Our target was an RNA polymerase sigma-70 region 4 domain-containing protein, possibly just one domain of it. The site was a largely helical surface, with exposed hydrophobic side chains among histidines and charged residues, and the binder was a nanobody.

The target sequence: MDTVGAELHAFLIQLGKKPDCVSHKTAHYVEHILHLLSADDEETLLHFYGIFGHRQETLKSLADERKISMEELAAQIAKHLRQLAITPEWQMVKNLIHPQ

The starting nanobody: QVQLQESGGGLVQAGGSLRLSCAASGRTFSTEAMGWFRKAPGKEREFVAAIDVDNGNTYYADSVKGRFAFSRDNAKNTVYLQMNSLKPEDTAVYYCVALKLIKPGLTINRLYAYWGQGTQVTVSS

This is the structural model for those sequences.
């Protein structure tokens, strides 16, 4: 797993599994950061992680629906995470969640 | 649309201090957070410090904790970065950044980072 997107990936996993354990403010900002992606790419992430009111789907289900392999979809998801993780928007927001 | 102007950079000896300022201007300015990033030659852009505009909480990169202090003057739409105990590795161009929620046209809100022009800080050994 590429370390550039790992922190964002971990946050999205936690948001999908335990939404009460993440800051509502951070989740709100992340929701708007996802809008930097195309609508189709955003929809893929929303369903892969099961966040912001979307039902979580398996990698296989999403890949089958899109008529690509699970490996190809995983690579696309990793690419989107990297695209978001390098943005100043994410870099600022992720640092707002570390107590000082 | 929003304009950020940094000032206060310069040349200083190791162990010295500088105070950076960033003035924000614009007619429909709505800011969620302000912060500082820095870029040294040959290195990736690095987070330095931020302030949450709602609650005033400040956040720092580990490399600057205890040495740098972020403050804000609400009346002047200005933030400051007090940099103490400066080290040669603090040498960089420092950029002010504002994080805003805006609605481009009639679309949904998006979160954007706006950047200043940068101010050079050089710390000689």
């Amino acid at each position: 797993m590429d370390t550039v997107g790992a922190e964002l990936h971990a946050f999205l996993i936690q948001l999908g599994k335990k939404p009460d354990c993440v800051s509502h403010k951070t989740a709100h900002y992340v929701e708007h950061i996802l809008h930097l992606l195309s609508a189709d790419d955003e929809e893929t992430l929303l369903h892969f992680y099961g966040i912001f009111g979307h039902r979580q789907e398996t990698l296989k289900s999403l890949a089958d629906e899109r008529k690509i392999s699970m490996e190809e979809l995983a690579a696309q998801i990793a690419k989107h995470l990297r695209q978001l993780a390098i943005t100043p928007e994410w870099q600022m927001v992720k640092n707002l969640i570390h107590p000082q | 649309q929003v304009q950020l102007q940094e000032s206060g950079g310069g040349l200083v000896q190791a162990g010295g201090s500088l105070r950076l300022s960033c003035a924000a201007s614009g007619r429909t300015f709505s800011t969620e957070a302000m912060g500082w990033f820095r870029k040294a030659p040959g290195k990736e852009r690095e987070f330095v410090a931020a302030i949450d505009v709602d609650n005033g909480n400040t956040y720092y990169a580990d490399s600057v904790k205890g040495r740098f202090a972020f403050s804000r003057d609400n009346a002047k739409n200005t933030v400051y970065l007090q940099m103490n105990s400066l080290k040669p590795e603090d040498t960089a161009v420092y950029y002010c950044v504002a994080l805003k929620l805006i609605k481009p046209g009639l679309t949904i809100n998006r979160l954007y980072a706006y950047w200043g022009q940068g101010t050079q800080v050089t710390v000689s050994s």

Every structure and every effect on binding described here came from computer prediction, not from experiment. Residues are numbered sequentially along each chain, without an antibody numbering scheme. Mutations were always in the nanobody, and each variant was built on and compared with the reference, the best design up to that point.

We begin in CDR3 with R110L+Y112K. R110 lay against target H35 and hydrogen-bonded to its backbone, while Y112 only grazed target E89. The pair was predicted to be neutral, and the reference stayed. L110 gave up the hydrogen bond but touched target H35 and L36, and K112 remained peripheral. Added nonpolar contact may have offset the lost bond.

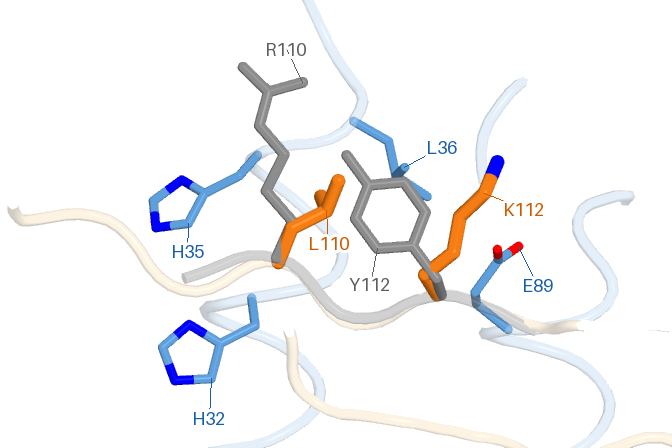
R110L+Y112K beside target H32, H35, L36 and E89, with old side chains gray, new ones orange and target residues blue. Only one of the repeated predictions is pictured each time, with dashes for its possible hydrogen bonds; the text goes by what most predictions agree on, which may be fewer bonds.

L101P+N109P replaced two residues that met target H32, L101 through side-chain contact and N109 through a backbone hydrogen bond. This variant scored below the reference. The model could not place it reliably, leaving no new contacts to inspect. Proline restricts the backbone and lacks an amide hydrogen, so two of them may have distorted CDR3.

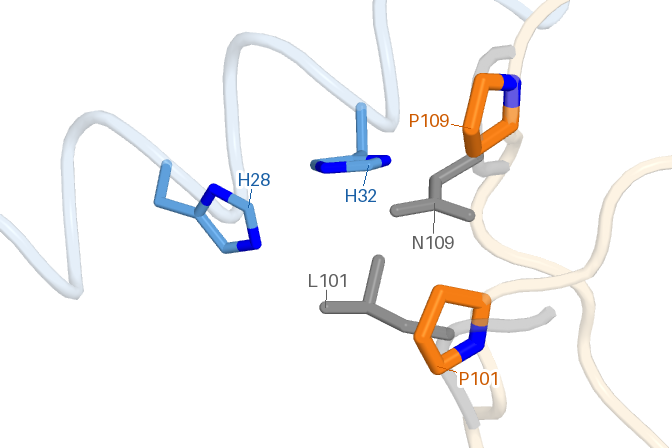
L101P+N109P near target H28 and H32.

In D52T+L99T, the original D52 in CDR2 formed a salt bridge with target K25, and L99 in CDR3 rested on target E89 and M92. The combination was predicted to be deleterious, and its position on the target was uncertain. Threonine lacks both aspartate's charge and leucine's hydrophobic reach, and either loss could have mattered.

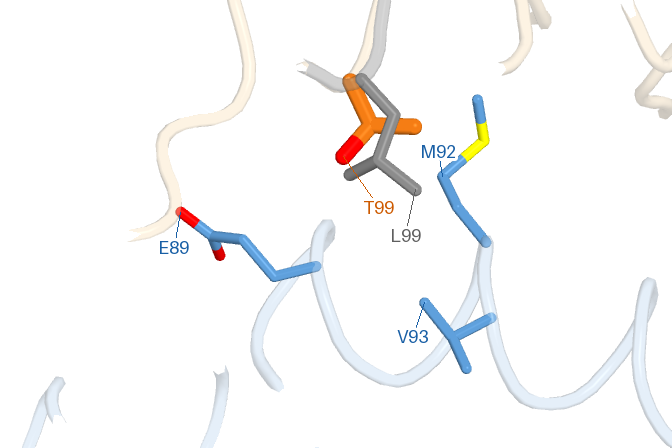
The L99T mutation with target E89, M92 and V93.

D52L+Y59R paired the same salt-bridging position with Y59, whose ring lay against target N95, L96 and H98. Predicted affinity was lower, and no dependable complex emerged. D52 had again lost its charge, which suggested that pairing with target K25 was useful, although replacing an aromatic ring with arginine could also have been costly.

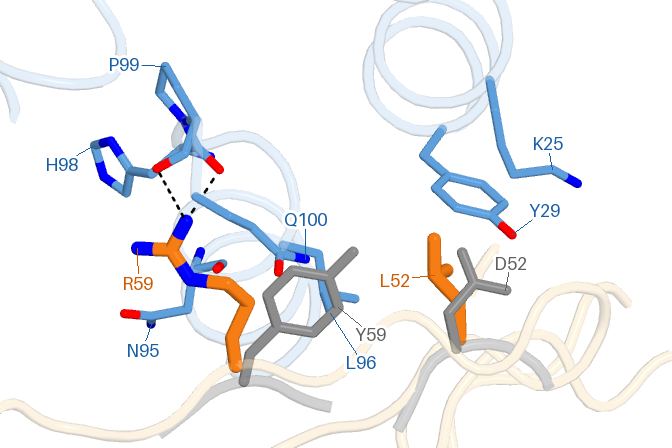
D52L+Y59R with target K25, Y29, N95, L96, H98, P99 and Q100.

Next came D54E+R110K. D54 made the other salt bridge to target K25, and R110 held on to target H35. The variant scored level with the reference and was not kept. E54 preserved the bridge, whereas K110 merely brushed target H32 and H35. Apparently the acid could be a little longer, and the arginine's hydrogen bond was dispensable.

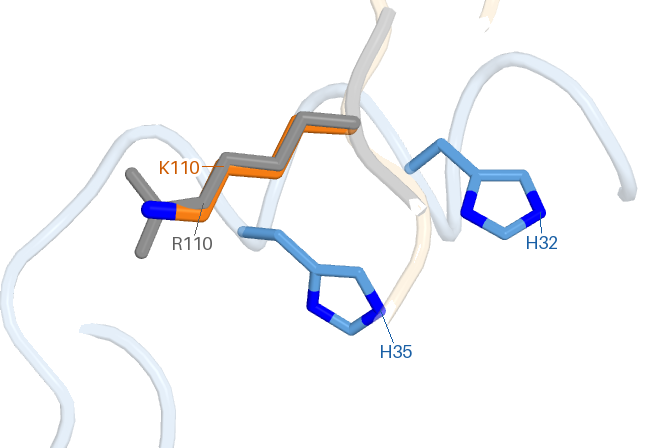
The R110K mutation beside target H32 and H35.

V97P+L99Y changed two CDR3 residues that both touched target M92, with L99 also reaching target E89. The mutations were predicted to be damaging, and the binding geometry was unresolved. Proline may have disturbed the strand leading into the loop, or the rigid tyrosine ring may have fitted poorly around the methionine.

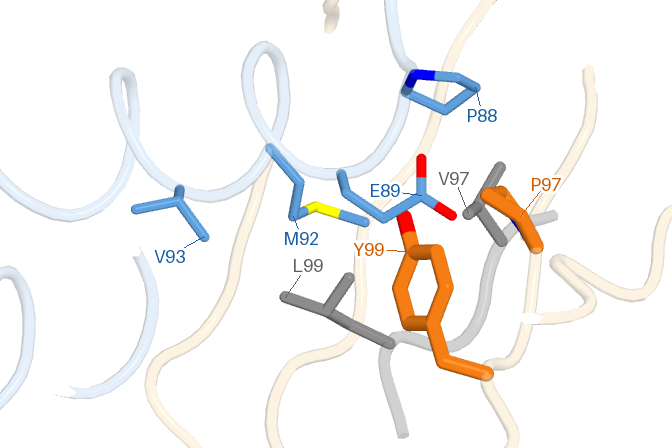
V97P+L99Y overlaid on the reference pose, with target P88, E89, M92 and V93.

With E32P+Y112L we move to CDR1, where the nanobody's E32 leaned on target Y29 and hydrogen-bonded to it; Y112 had only its marginal contact with target E89. The variant ranked below the reference in the predictions, without a trustworthy placement. Since position 112 had already accepted lysine, suspicion fell on the proline, which could not supply glutamate's hydrogen bond.

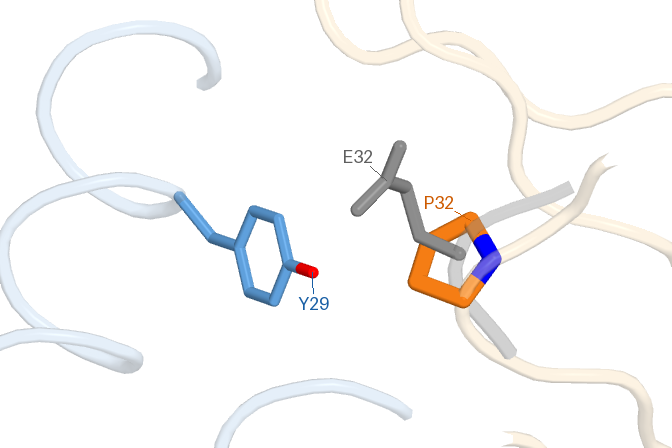
The E32P mutation next to target Y29.

N109D+R110K altered the neighbors that hydrogen-bonded to target H32 and H35, respectively. These mutations were predicted to be tolerated, with no gain to carry forward. D109 kept the backbone hydrogen bond, while K110 had only a glancing contact with target H32. That made sense, since a bond made through the main chain can survive a change of side chain.

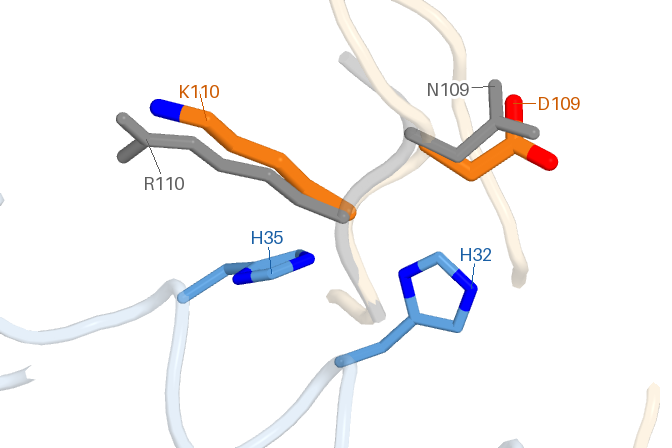
N109D+R110K with target H32 and H35.

N109I+L111I changed the hydrogen-bonding N109 again, along with L111, which sat against target H32 and I33. Predicted affinity was essentially unchanged, so the reference stood. I109 exchanged its hydrogen bond for nonpolar contact with target H32, and I111 kept both partners while adding target E89. Evidently even that backbone bond could be replaced, and leucine's isomer fitted at 111.

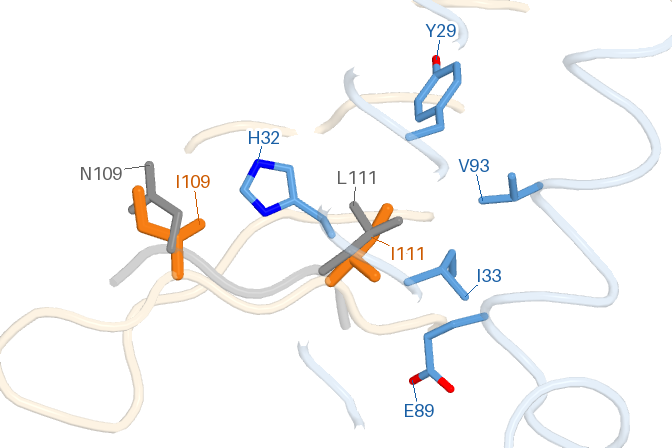
N109I+L111I among target Y29, H32, I33, E89 and V93.

D54W+L111V involved one of the salt bridges to target K25 and that same leucine contact with target H32 and I33. The pair was predicted to be deleterious, and the model found no convincing arrangement. Unlike the glutamate and isoleucine accepted earlier, tryptophan removed a charge and valine shortened a hydrophobic side chain. Either could explain the decline.

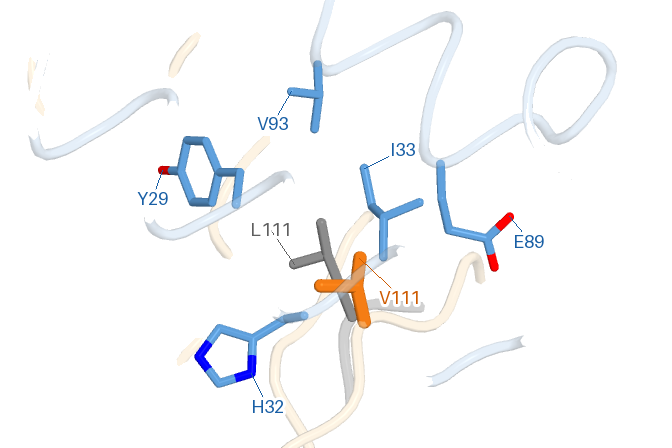
The L111V mutation among target Y29, H32, I33, E89 and V93.

Y59H+Y112H replaced two tyrosines, one against target N95, L96 and H98, the other at the fringe of target E89. The predicted effect was neutral, and neither histidine was retained. H59 hydrogen-bonded to the backbone of target N95 and H98 and reached Q100, but left L96; H112 stayed marginal. The smaller ring seemed to trade hydrophobic contact for polar contact about evenly.

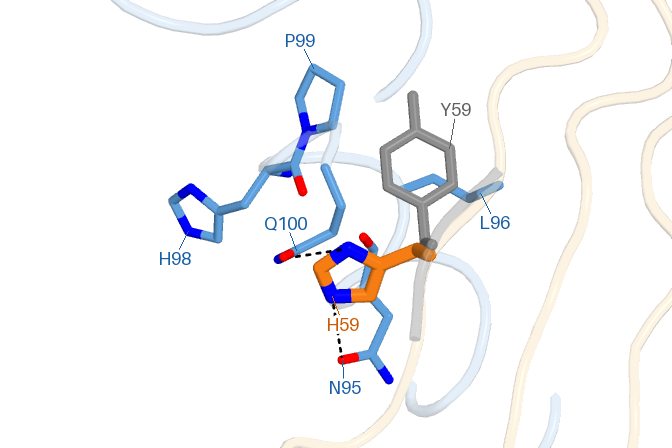
The Y59H mutation with target N95, L96, H98, P99 and Q100.

In T58Q+A113R, T58 had no persistent partner, while A113 nestled against target P88 and E89 and made a backbone hydrogen bond to the latter. The variant scored below the reference and could not be positioned with confidence. Arginine might look attractive beside a glutamate, but its long, charged side chain may have suited this spot poorly. A contribution from T58Q could not be excluded.

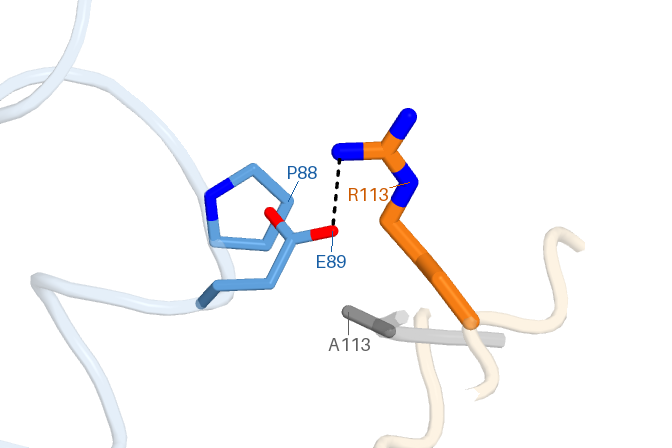
The A113R mutation beside target P88 and E89.

L99M+A113L changed two residues flanking target E89, with L99 also on target M92 and A113 on target P88. The modelled interface improved greatly, and this variant became the reference. M99 now touched target Y29, M92 and V93. L113 lost the backbone hydrogen bond but covered target P88, E89 and M92. Elsewhere, the nanobody's F47 and A50 gained contact with target M92, and A33 with target L96.

Flexible methionine and the larger leucine probably filled the hydrophobic space around target M92 more completely. Because they arrived together, neither could be credited alone.

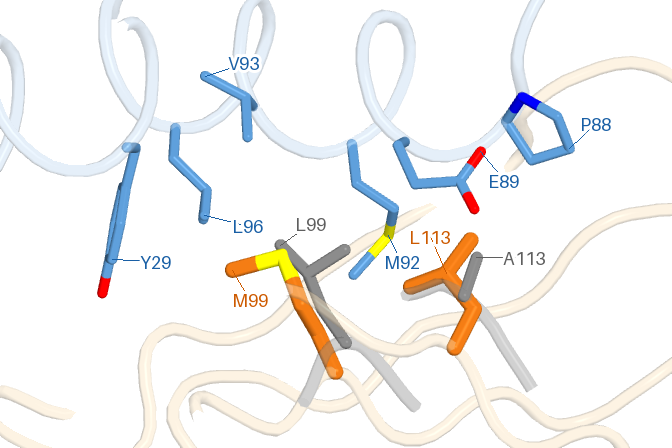
L99M+A113L with target Y29, P88, E89, M92, V93 and L96.

On that background came M34Y+N109L. The nanobody's M34 scarcely reached target M92, while N109 now both rested on target H32 and made its backbone hydrogen bond. The pair was predicted to be tolerated but did not displace the reference. Y34 remained marginal and L109 kept both interactions. The nanobody's L101 and L111 picked up target Y29, showing that extra contacts need not bring a predicted benefit.

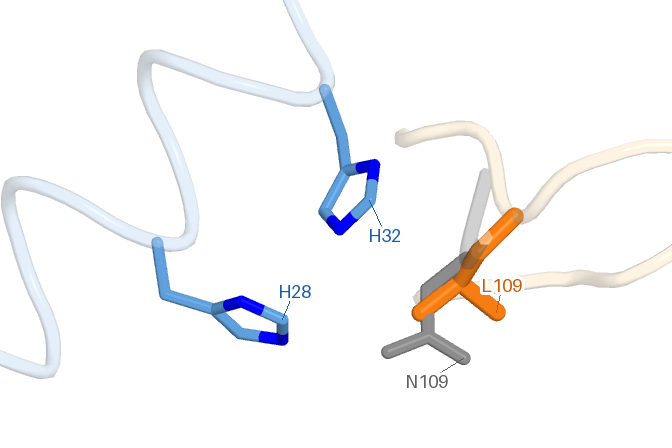
The N109L mutation near target H28 and H32.

L101I+N109T returned to two residues that lay against target H32. The combination was predicted to be beneficial and became the new reference, retaining M99 and L113. I101 spanned target Y29 and H32, and T109 hydrogen-bonded to H32. The nanobody's F47 gained target Q91, while L111 lost target I33. Isoleucine and threonine both branch close to the backbone and may have steadied the loop against the helix, though their contributions were not separated.

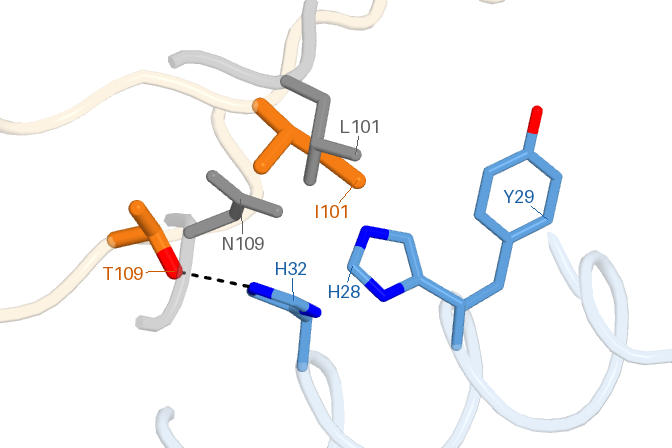
L101I+N109T with target H28, Y29 and H32.

N55D+I108L combined a CDR2 position that had no lasting contact with I108, which rested on target H35. The modelled interface deteriorated, and the variant was dropped. D55 still had no partner, L108 no longer held target H35, and the nanobody's F47 lost target Q91, although L111 gained target Y29. Isoleucine's shape probably suited the histidine better, but the added charge at 55 might also have counted.

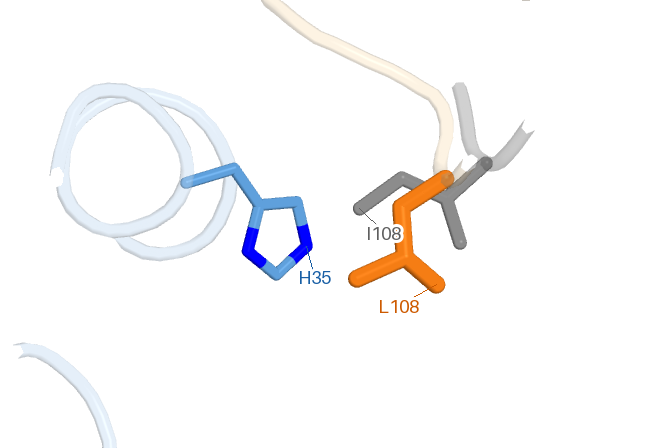
The I108L mutation beside target H35.

In L111I+L113D, the outgoing L111 touched target H32 and E89, and L113 covered target P88, E89 and M92. Predicted affinity was far lower, with no reliable complex to examine. L111I had been tolerated on an earlier background, making aspartate the likelier cause. It would remove hydrophobic contact and bring a negative charge close to target E89.

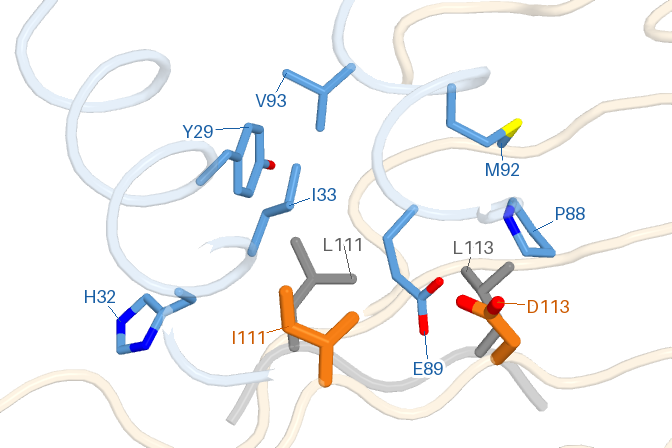
L111I+L113D with target Y29, H32, I33, P88, E89, M92 and V93.

I102P+P104V changed two CDR3 residues that made no sustained contact with the target. The variant was predicted to be neutral, leaving the reference in place. Neither replacement engaged the target, though the nanobody's R110 gained target H35 and L36 while F47 lost target Q91. This stretch presumably accepted a proline because it lay away from the interface.

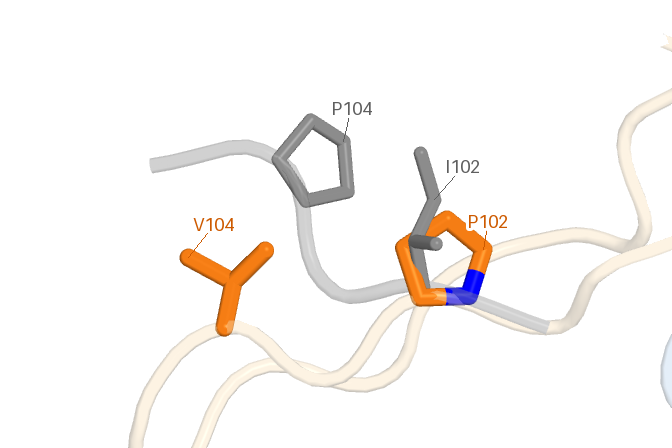
I102P+P104V, with no target residue close enough to be drawn.

G35L+D54P replaced the nanobody's G35, which just skimmed target M92, and D54, with its salt bridge to target K25. The pair was predicted to be severely damaging, and the model settled on no credible binding mode. Leucine may have crowded a space that only had to hold glycine, while proline removed the acid and constrained CDR2.

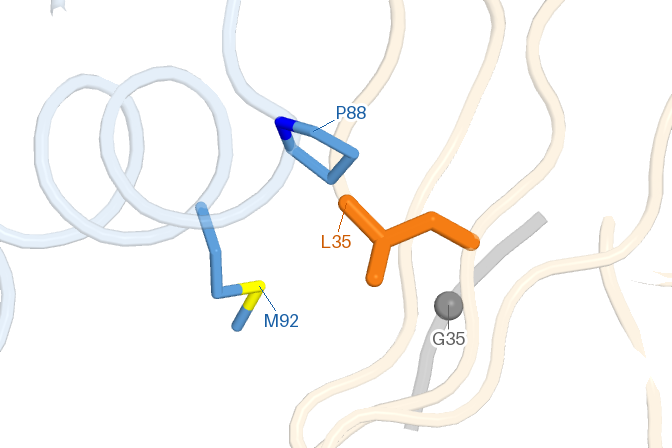
The G35L mutation near target P88 and M92.

The best design overall therefore carried L99M+L101I+N109T+A113L, all in CDR3. It ranked far above the starting nanobody in predicted binding, although confidence in its modelled interface was only moderate.

Its sequence: QVQLQESGGGLVQAGGSLRLSCAASGRTFSTEAMGWFRKAPGKEREFVAAIDVDNGNTYYADSVKGRFAFSRDNAKNTVYLQMNSLKPEDTAVYYCVAMKIIKPGLTITRLYLYWGQGTQVTVSS

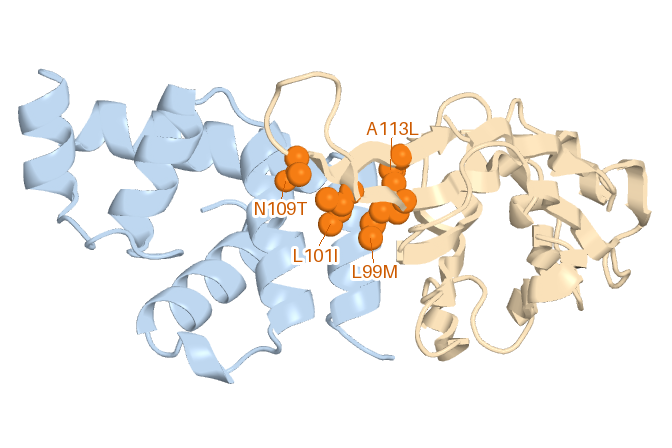
The final complex, with the target pale blue, the nanobody pale orange and side chains that differ from the start as orange spheres.

So what did this target want? The predictions favored hydrophobic coverage of target M92 and its neighbors P88 and L96, with flexible methionine at nanobody position 99 and leucine at 113, supported by A33, F37, F47, A50, V97 and W115. Along the target's Y29, H32 and H35, they favored the nanobody's hydrogen-bonding E32 and T109, isoleucine at 101 and 108, and leucine at 111. They also favored acids at 52 and 54 facing target K25, with either aspartate or glutamate at 54, and a tyrosine or histidine ring at 59 beside target N95.

Nanobody position 110 accepted several side chains, as did 109 and, in most pairings, 112. The predictions argued against charge at 113, threonine or tyrosine at 99, bulk at 35, loss of either CDR2 acid, and proline at positions touching the target. Each of those warnings came from paired mutations, so they were inferences about what to avoid, awaiting single mutations and a binding experiment.